The starting design is a nanobody that lies across two helical stretches of a bacterial DUF86 domain-containing protein and reaches the loop near its C-terminus.

Target sequence: MSRDDAALLDIIRAGQLILEFAQGLSREQLNSDVRTQSAILYQIAVMGEATKRLSREFREQHPEAPWDDMAGMRDIVAHQYDRIDLDIVWQVIQRNIPELLSVLVTLLPHPDP

Starting nanobody sequence: QVQLVEYGGGSVQAGGYLRLSCVASGSISDALIMGWYRQAPGKERELVASIIVNGITNYADSVKGRFTISRDNAKNTVYLQMNSLKPEDTAVYYCAALVLDYRIRSYWGQGTQVTVSS

Here is the predicted structure of the unmutated complex.
């Protein structure tokens, strides 16, 4: 398994966990359910770190993916002032992760018969 | 194991509509994402629309407002309603699924041709 393949799997697994944790969650509950909020934020950071491990060559070969948005996800949770913009987190859950995963479907190897 | 079969392709005039269906065999309830992708001659395969396990949908900018993806879990089927078709929509349309057990696998159908004439 290549380093890019391993990073890609880590990105997808983190995305899966975020979507599972967010299932049924309202925007208001993202603010009030601190346990679920913390779990989501941790996986956003994991996803951002895994994205940084992808090679420049891999990212250049697949410009349709939102690599800039993905690379910035770690910064969302690592504010110096410990203030997290939950509207941005909500956009990550509702738009960025579904968009990313939909593109990554085209990048995965097909199972062999 | 998941097998996907597309139905509903064909030829229509610009401004027309088509409804594609993708029937899955096996357990599609485990799919994180179901989606429609298309490939025109000489171009790379591109996302058209997707629906994830929690119901969130994603659309390519070129089809927003014209295409609608939906899922019927009881029938193991995902639909793509294509309205206001344009010649630029001409492509082979593929159904795909991302399944997340202990392995991450994508599954693809054989494709169905959609041709939109002026």

Residues are numbered sequentially along each chain, without an antibody numbering scheme. All structures and mutational effects described here come from computation, and none has been measured experimentally.

The nanobody uses its framework as well as its three CDRs. In CDR1, L32 rests on target Q16 and L101, and I33 on target L101 and S102. In CDR2, I52, I56 and N58 cover target L19, Q94, P98 and E99, while S50 hydrogen bonds to target S102. CDR3 stretches from target I12, R13 and Q16 over to L108 and P111. Framework residues Y37, L47 and W108 lie over target S102, V105, T106 and H110. Each variant is compared with the parent sequence, meaning the best design up to that point.

## Variant 1: N58L

N58L, in CDR2, is computed to be favorable. The asparagine packs only against target E99, whereas leucine reaches both P98 and E99, although binder I52 loses its contact with target L19. A proline ring and the aliphatic stem of a glutamate offer a largely nonpolar surface, which probably suits leucine better than an amide. This variant becomes the parent sequence.

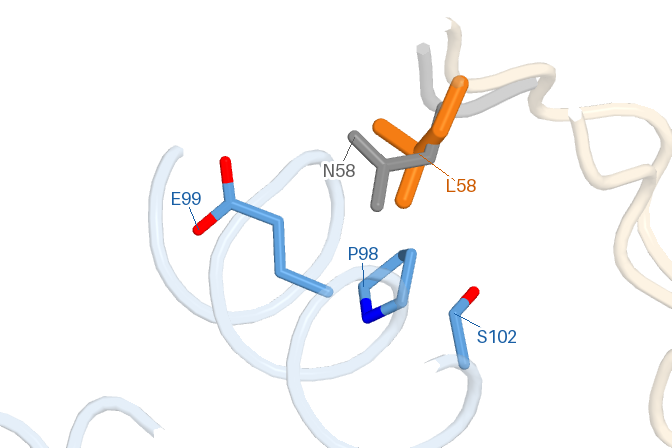
N58L beside target P98, E99 and S102, with the old side chain in gray, the new one in orange and target residues in blue. Throughout, dashed lines are the polar contacts of just the one model drawn; a bond that most other predictions lack is treated as absent in the text.

## Variant 2: I33S + L100S + S106F

The combination I33S + L100S + S106F is predicted to be severely damaging. In the parent sequence, binder I33 packs against target L101 and V105, L100 against target Q16, and S106 against target V105, to whose backbone it also hydrogen bonds. The variant has no reliable docked arrangement, so its contacts cannot be read. Removing hydrophobic side chains and adding a bulky ring could each contribute, and none of the mutations is kept.

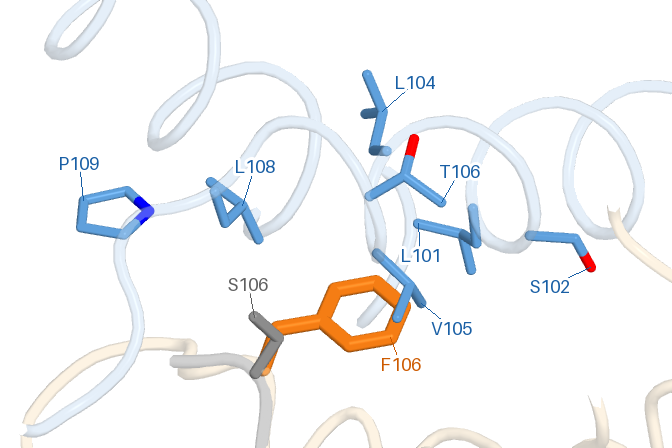
S106F near target V105, L108 and P109, with the variant superimposed on the earlier design's pose.

## Variant 3: I52Y + V53A + R105Q

Together, I52Y + V53A + R105Q are predicted to be tolerated, with no clear gain. Binder I52 touches only target P98, while the tyrosine spreads over L19, P98 and L101 and hydrogen bonds to S102 and the P98 backbone. Binder N54 also reaches target Q23. The other mutations are peripheral: A53 grazes target Q23, where valine had no consistent partner, and Q105 brushes target P109 and P111 as the arginine did. The richer contacts do not translate into a better prediction, and the parent sequence stays.

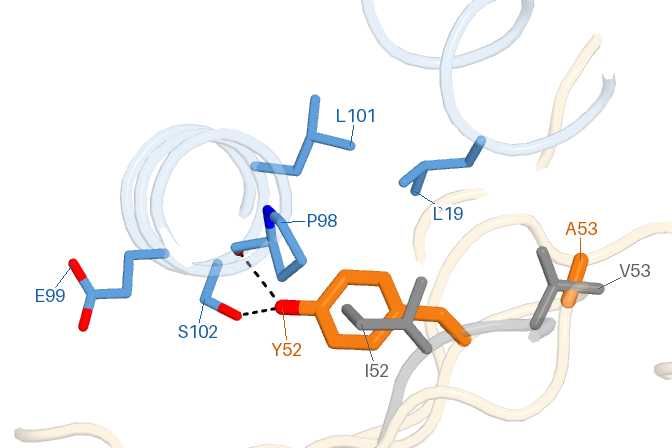
I52Y and V53A, shown with target L19, P98, L101 and S102.

## Variant 4: L32P

In CDR1, L32P is computed to be strongly unfavorable. The leucine bridges target Q16 and L101, one on each helical stretch, and with proline the nanobody can no longer be placed with confidence. Proline has less reach and restricts the backbone, so it may both remove the bridge and distort the loop. Leucine is retained.

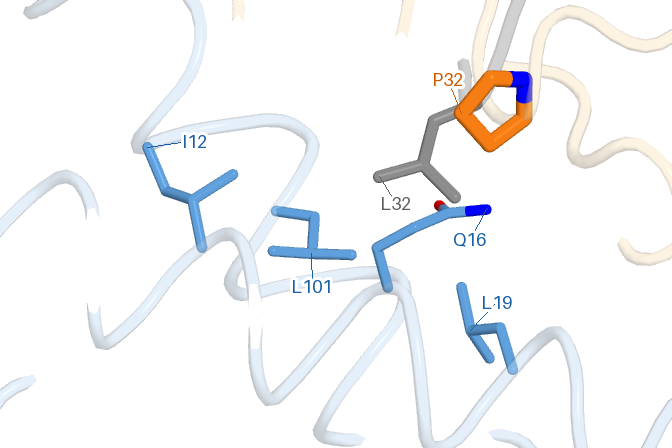
L32P, shown with target I12, Q16, L19 and L101.

## Variant 5: V53S + T57I + S106A

V53S + T57I + S106A is predicted to be advantageous. CDR2 positions 53 and 57 have no consistent target contact before or after. In CDR3, S106 gives up its packing and backbone hydrogen bond with target V105, and the alanine settles against target L108. A methyl group plausibly suits this hydrophobic spot, but the CDR2 mutations could act through loop shape, so the gain belongs to the set. All three enter the parent sequence.

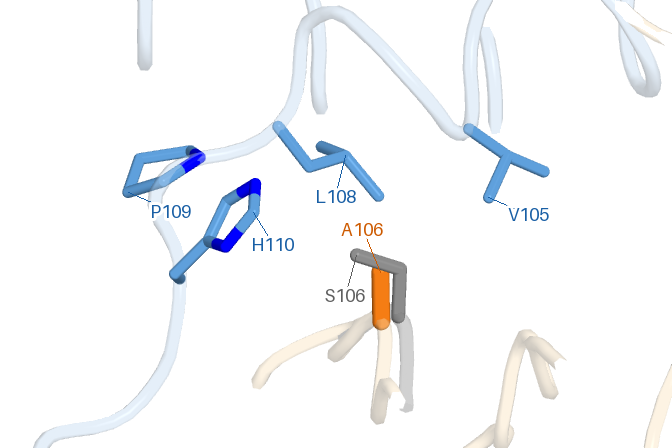
S106A, shown with target V105, L108, P109 and H110.

## Variant 6: A106H

A106H is computed to be unfavorable. Like alanine, the histidine packs against target L108, and it adds contact with P111 and a hydrogen bond to the P109 backbone. Meanwhile its neighbor, binder Y107, loses target P111. The larger, polar ring may fit this spot less comfortably despite its hydrogen bond, and alanine stays.

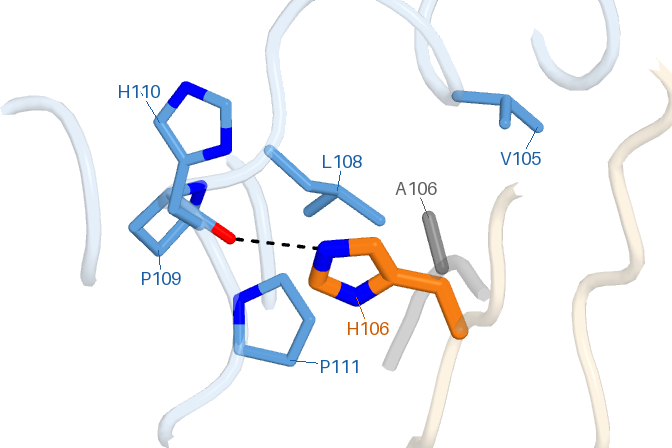
A106H beside target L108, P109, H110 and P111.

## Variant 7: L58F

The prediction for L58F is essentially neutral. Phenylalanine keeps the leucine's contact with target E99 but not with P98. Elsewhere, binder L32 loses target L101, Y107 loses target P111, and framework E44 comes near the like-charged target E64. These changes carry no evident cost, which suggests that nonpolar character at position 58 matters more than touching P98 in particular. The parent sequence keeps leucine.

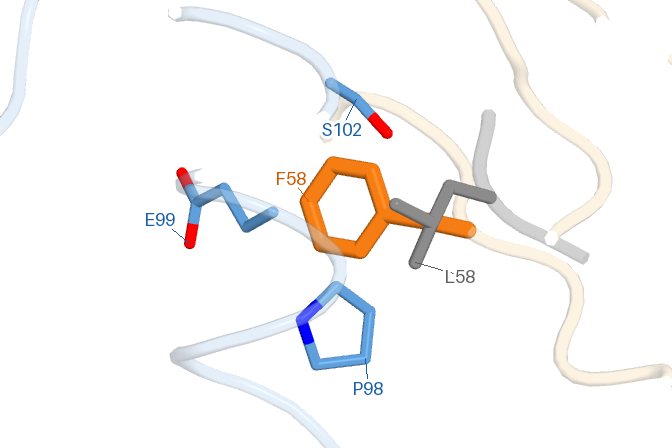
L58F, shown with target P98, E99 and S102.

## Variant 8: I52T

Introducing I52T is computed to be favorable. Threonine keeps the isoleucine's contact with target P98 and adds L19. Nearby, binder N54 now packs against target L19 and Q23 and hydrogen bonds to the L19 backbone, while in CDR3, I104 loses target R13.

The gain may come from CDR2 settling so that N54 can form this bond. The earlier tyrosine variant also reached L19 and brought N54 to Q23, but it lacked the bond and was neutral. I52T joins the parent sequence.

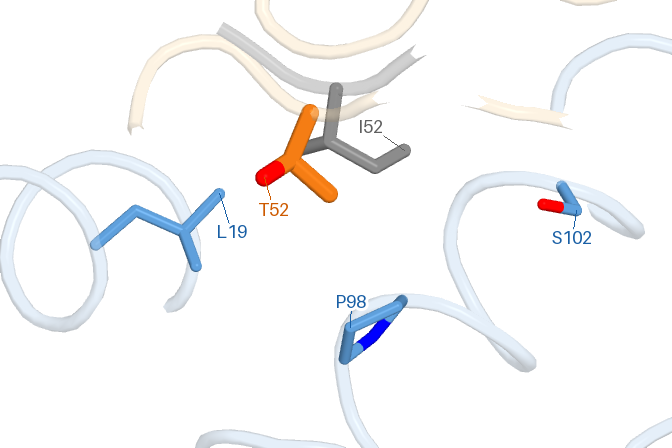
I52T, shown with target L19, P98 and S102.

## Variant 9: L32I

L32I is predicted to be tolerated, leaving the design about level. Isoleucine packs against target Q16 and L101 just as leucine does, so an aliphatic side chain of this size seems to serve with either branching pattern. The parent sequence is unchanged.

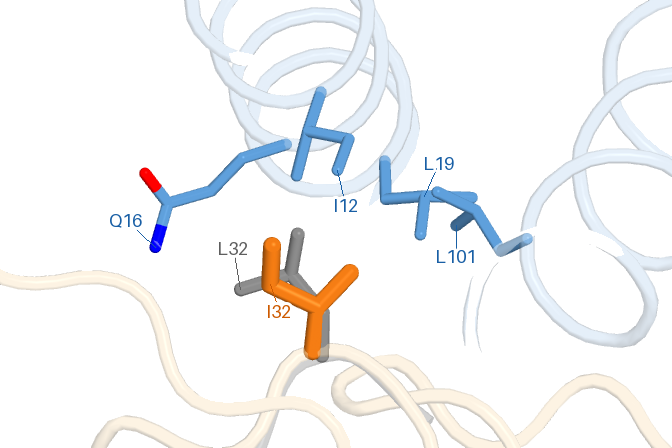
L32I, shown with target I12, Q16, L19 and L101.

## Variant 10: I33F

With I33F, the computed effect is negligible. Isoleucine covers target P98, L101 and S102, and phenylalanine keeps L101 and S102. Binder S50 also loses its hydrogen bond to target S102. There appears to be room for a ring here, but with no benefit, isoleucine remains.

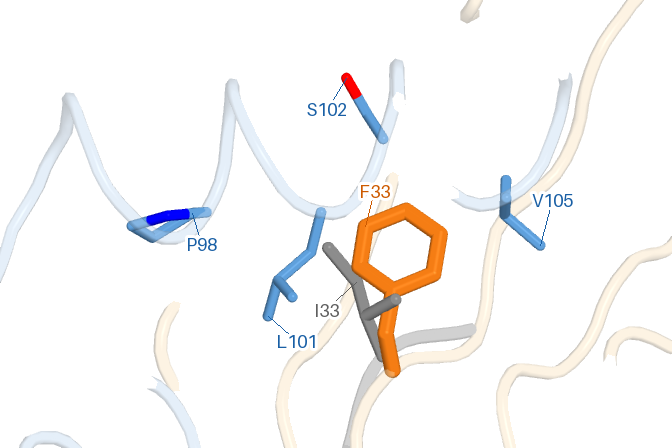
I33F against target P98, L101, S102 and V105.

## Variant 11: N54F

N54F is predicted to be highly damaging. Phenylalanine still packs against target L19 and Q23 and also reaches E20, and binder R105 picks up target P111. The ring cannot, however, replace the asparagine's hydrogen bond to the L19 backbone. Losing that bond, and setting a large nonpolar group among polar residues near the helix end, is the likely cost. Asparagine is kept.

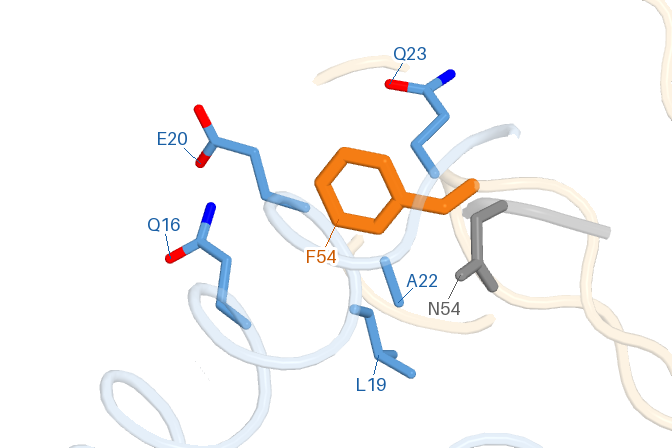
N54F beside target L19, E20, A22 and Q23.

## Variant 12: L32S

The L32S mutation is computed to be unfavorable. Serine hydrogen bonds to target Q16 but gives up the leucine's packing on Q16 and L101, and binder I104 loses target L8 and L108. A surface hydrogen bond must compete with water, and here it seems a poor exchange for a hydrophobic bridge. The variant is set aside.

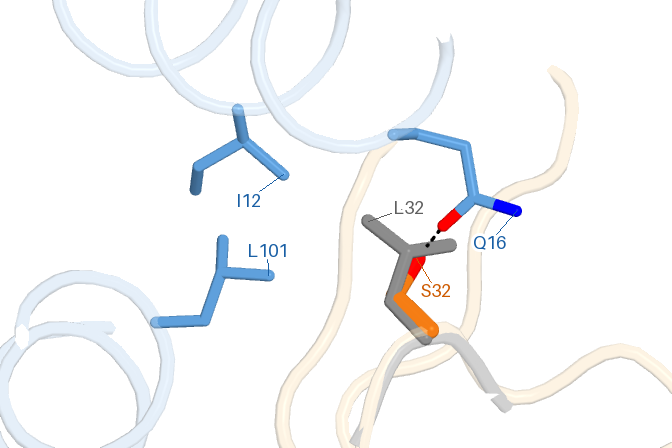
L32S, shown with target I12, Q16 and L101.

## Variant 13: I33Y

I33Y is predicted to be tolerated, without improvement. Tyrosine retains target L101 and S102 and trades P98 for V105. As with phenylalanine, the hydrogen bond from binder S50 to target S102 disappears, suggesting that it is dispensable, at least with an aromatic residue at position 33. The parent sequence keeps isoleucine.

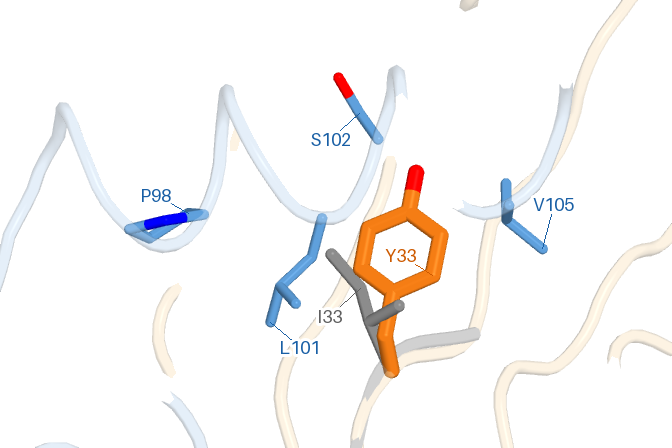
I33Y against target P98, L101, S102 and V105.

## Variant 14: L100I

In CDR3, L100I is computed to make little difference. Leucine lies across target I12, R13 and Q16, whereas isoleucine touches only Q16. Binder I104 loses target L8 and L108, and R105 gains target P111. The contacts do not explain why this thinner packing costs so little. Leucine stays in the parent sequence.

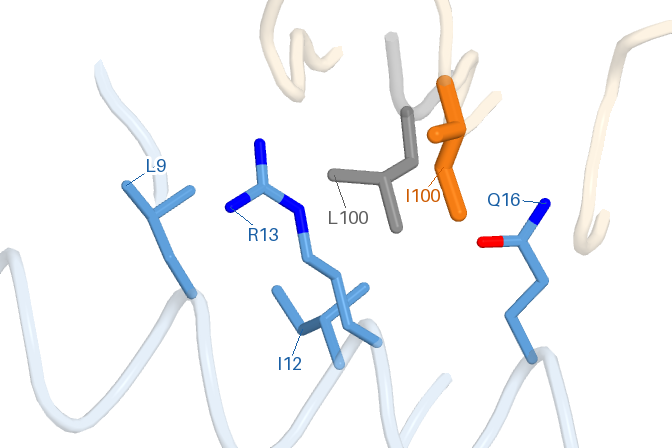
L100I, shown with target L9, I12, R13 and Q16.

## Variant 15: S50H + S53R + A106S

Combining S50H + S53R + A106S is computed to be very unfavorable. H50 packs against target P98 and S102 in place of the serine's hydrogen bond to S102. R53 skims target Q16 and E20, where serine skimmed L19 and Q23. S106 hydrogen bonds to the backbone of target V105 and L108 and still packs against V105, but loses the alanine's packing on L108.

Binder I56, L98 and I104 also lose target I93, I12 and L8, respectively. Such scattered losses suggest that the whole nanobody sits less well, though no single mutation can be blamed. None is carried forward.

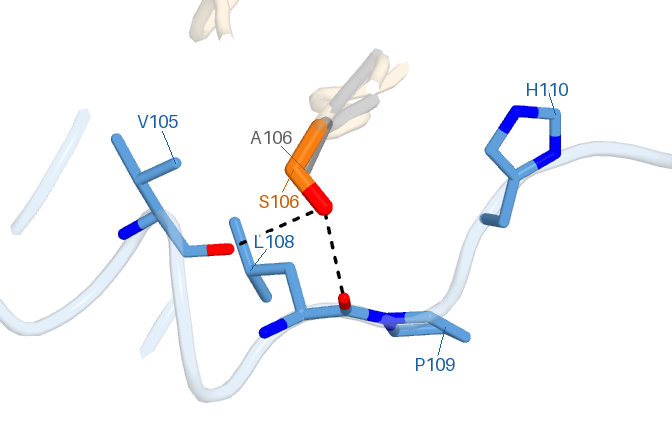
A106S, shown with target V105, L108, P109 and H110.

## Variant 16: L32H

L32H is predicted to be severely damaging. Histidine leaves the leucine's site on target Q16 and L101 and lies against E20. Binder I33 loses target S102, and both T52 and N54 lose their packing on target L19. The polar ring seems unable to fill the aliphatic site, with CDR1 and CDR2 shifting as a result. The parent sequence is retained.

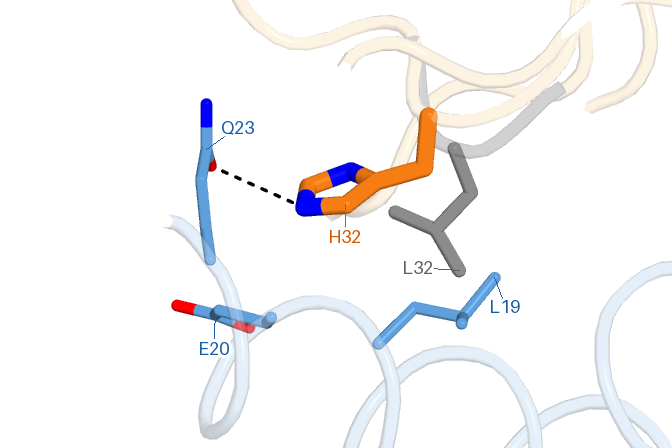
L32H near target L19, E20 and Q23, with the old binder superimposed on the new pose.

## The resulting design

The best design overall is variant 8, which carries I52T + V53S + T57I + N58L + S106A. It is computed to be far more favorable than the starting design, and its interface is predicted with confidence.

Final nanobody sequence: QVQLVEYGGGSVQAGGYLRLSCVASGSISDALIMGWYRQAPGKERELVASITSNGIILYADSVKGRFTISRDNAKNTVYLQMNSLKPEDTAVYYCAALVLDYRIRAYWGQGTQVTVSS

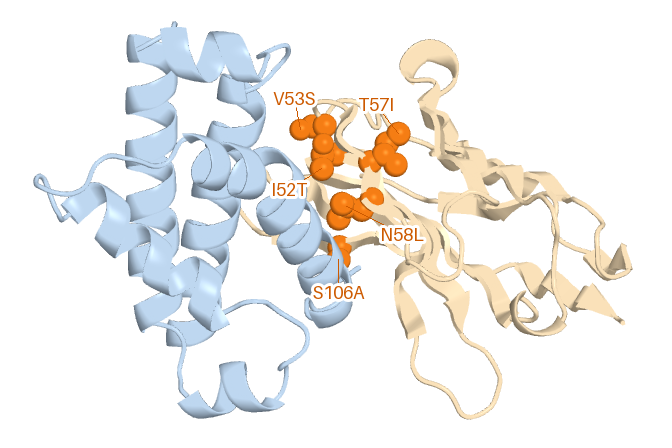
The whole final complex, with the target in pale blue, the binder in pale orange and the side chains that differ from the start as orange spheres.

## What this target wants from a binder

The predictions favor mostly hydrophobic coverage of both helical stretches, with well-placed hydrogen bonds to the target backbone. Binder position 32 is best served by leucine or isoleucine spanning target Q16 and L101. Position 33, over target L101 and S102, accepts isoleucine, phenylalanine or tyrosine. In CDR2, the favored arrangement is threonine at 52 on target L19 and P98, asparagine at 54 bonded to the L19 backbone, and a nonpolar residue at 58 against target E99.

In CDR3, leucine or isoleucine at 100 suits target Q16, and alanine at 106 is preferred to histidine beside target V105 and L108. Binder I104 covers target L8, L9, I12 and L108, while framework Y37, L47 and W108 cover the surface from target S102 to H110. These four were never varied, so their importance is inferred from contacts alone.

The predictions argue against proline, serine or histidine at 32, phenylalanine at 54 and histidine at 106. They also caution against choosing a mutation for its added contacts, since new hydrogen bonds appear in neutral and damaging variants as well as in a favorable one.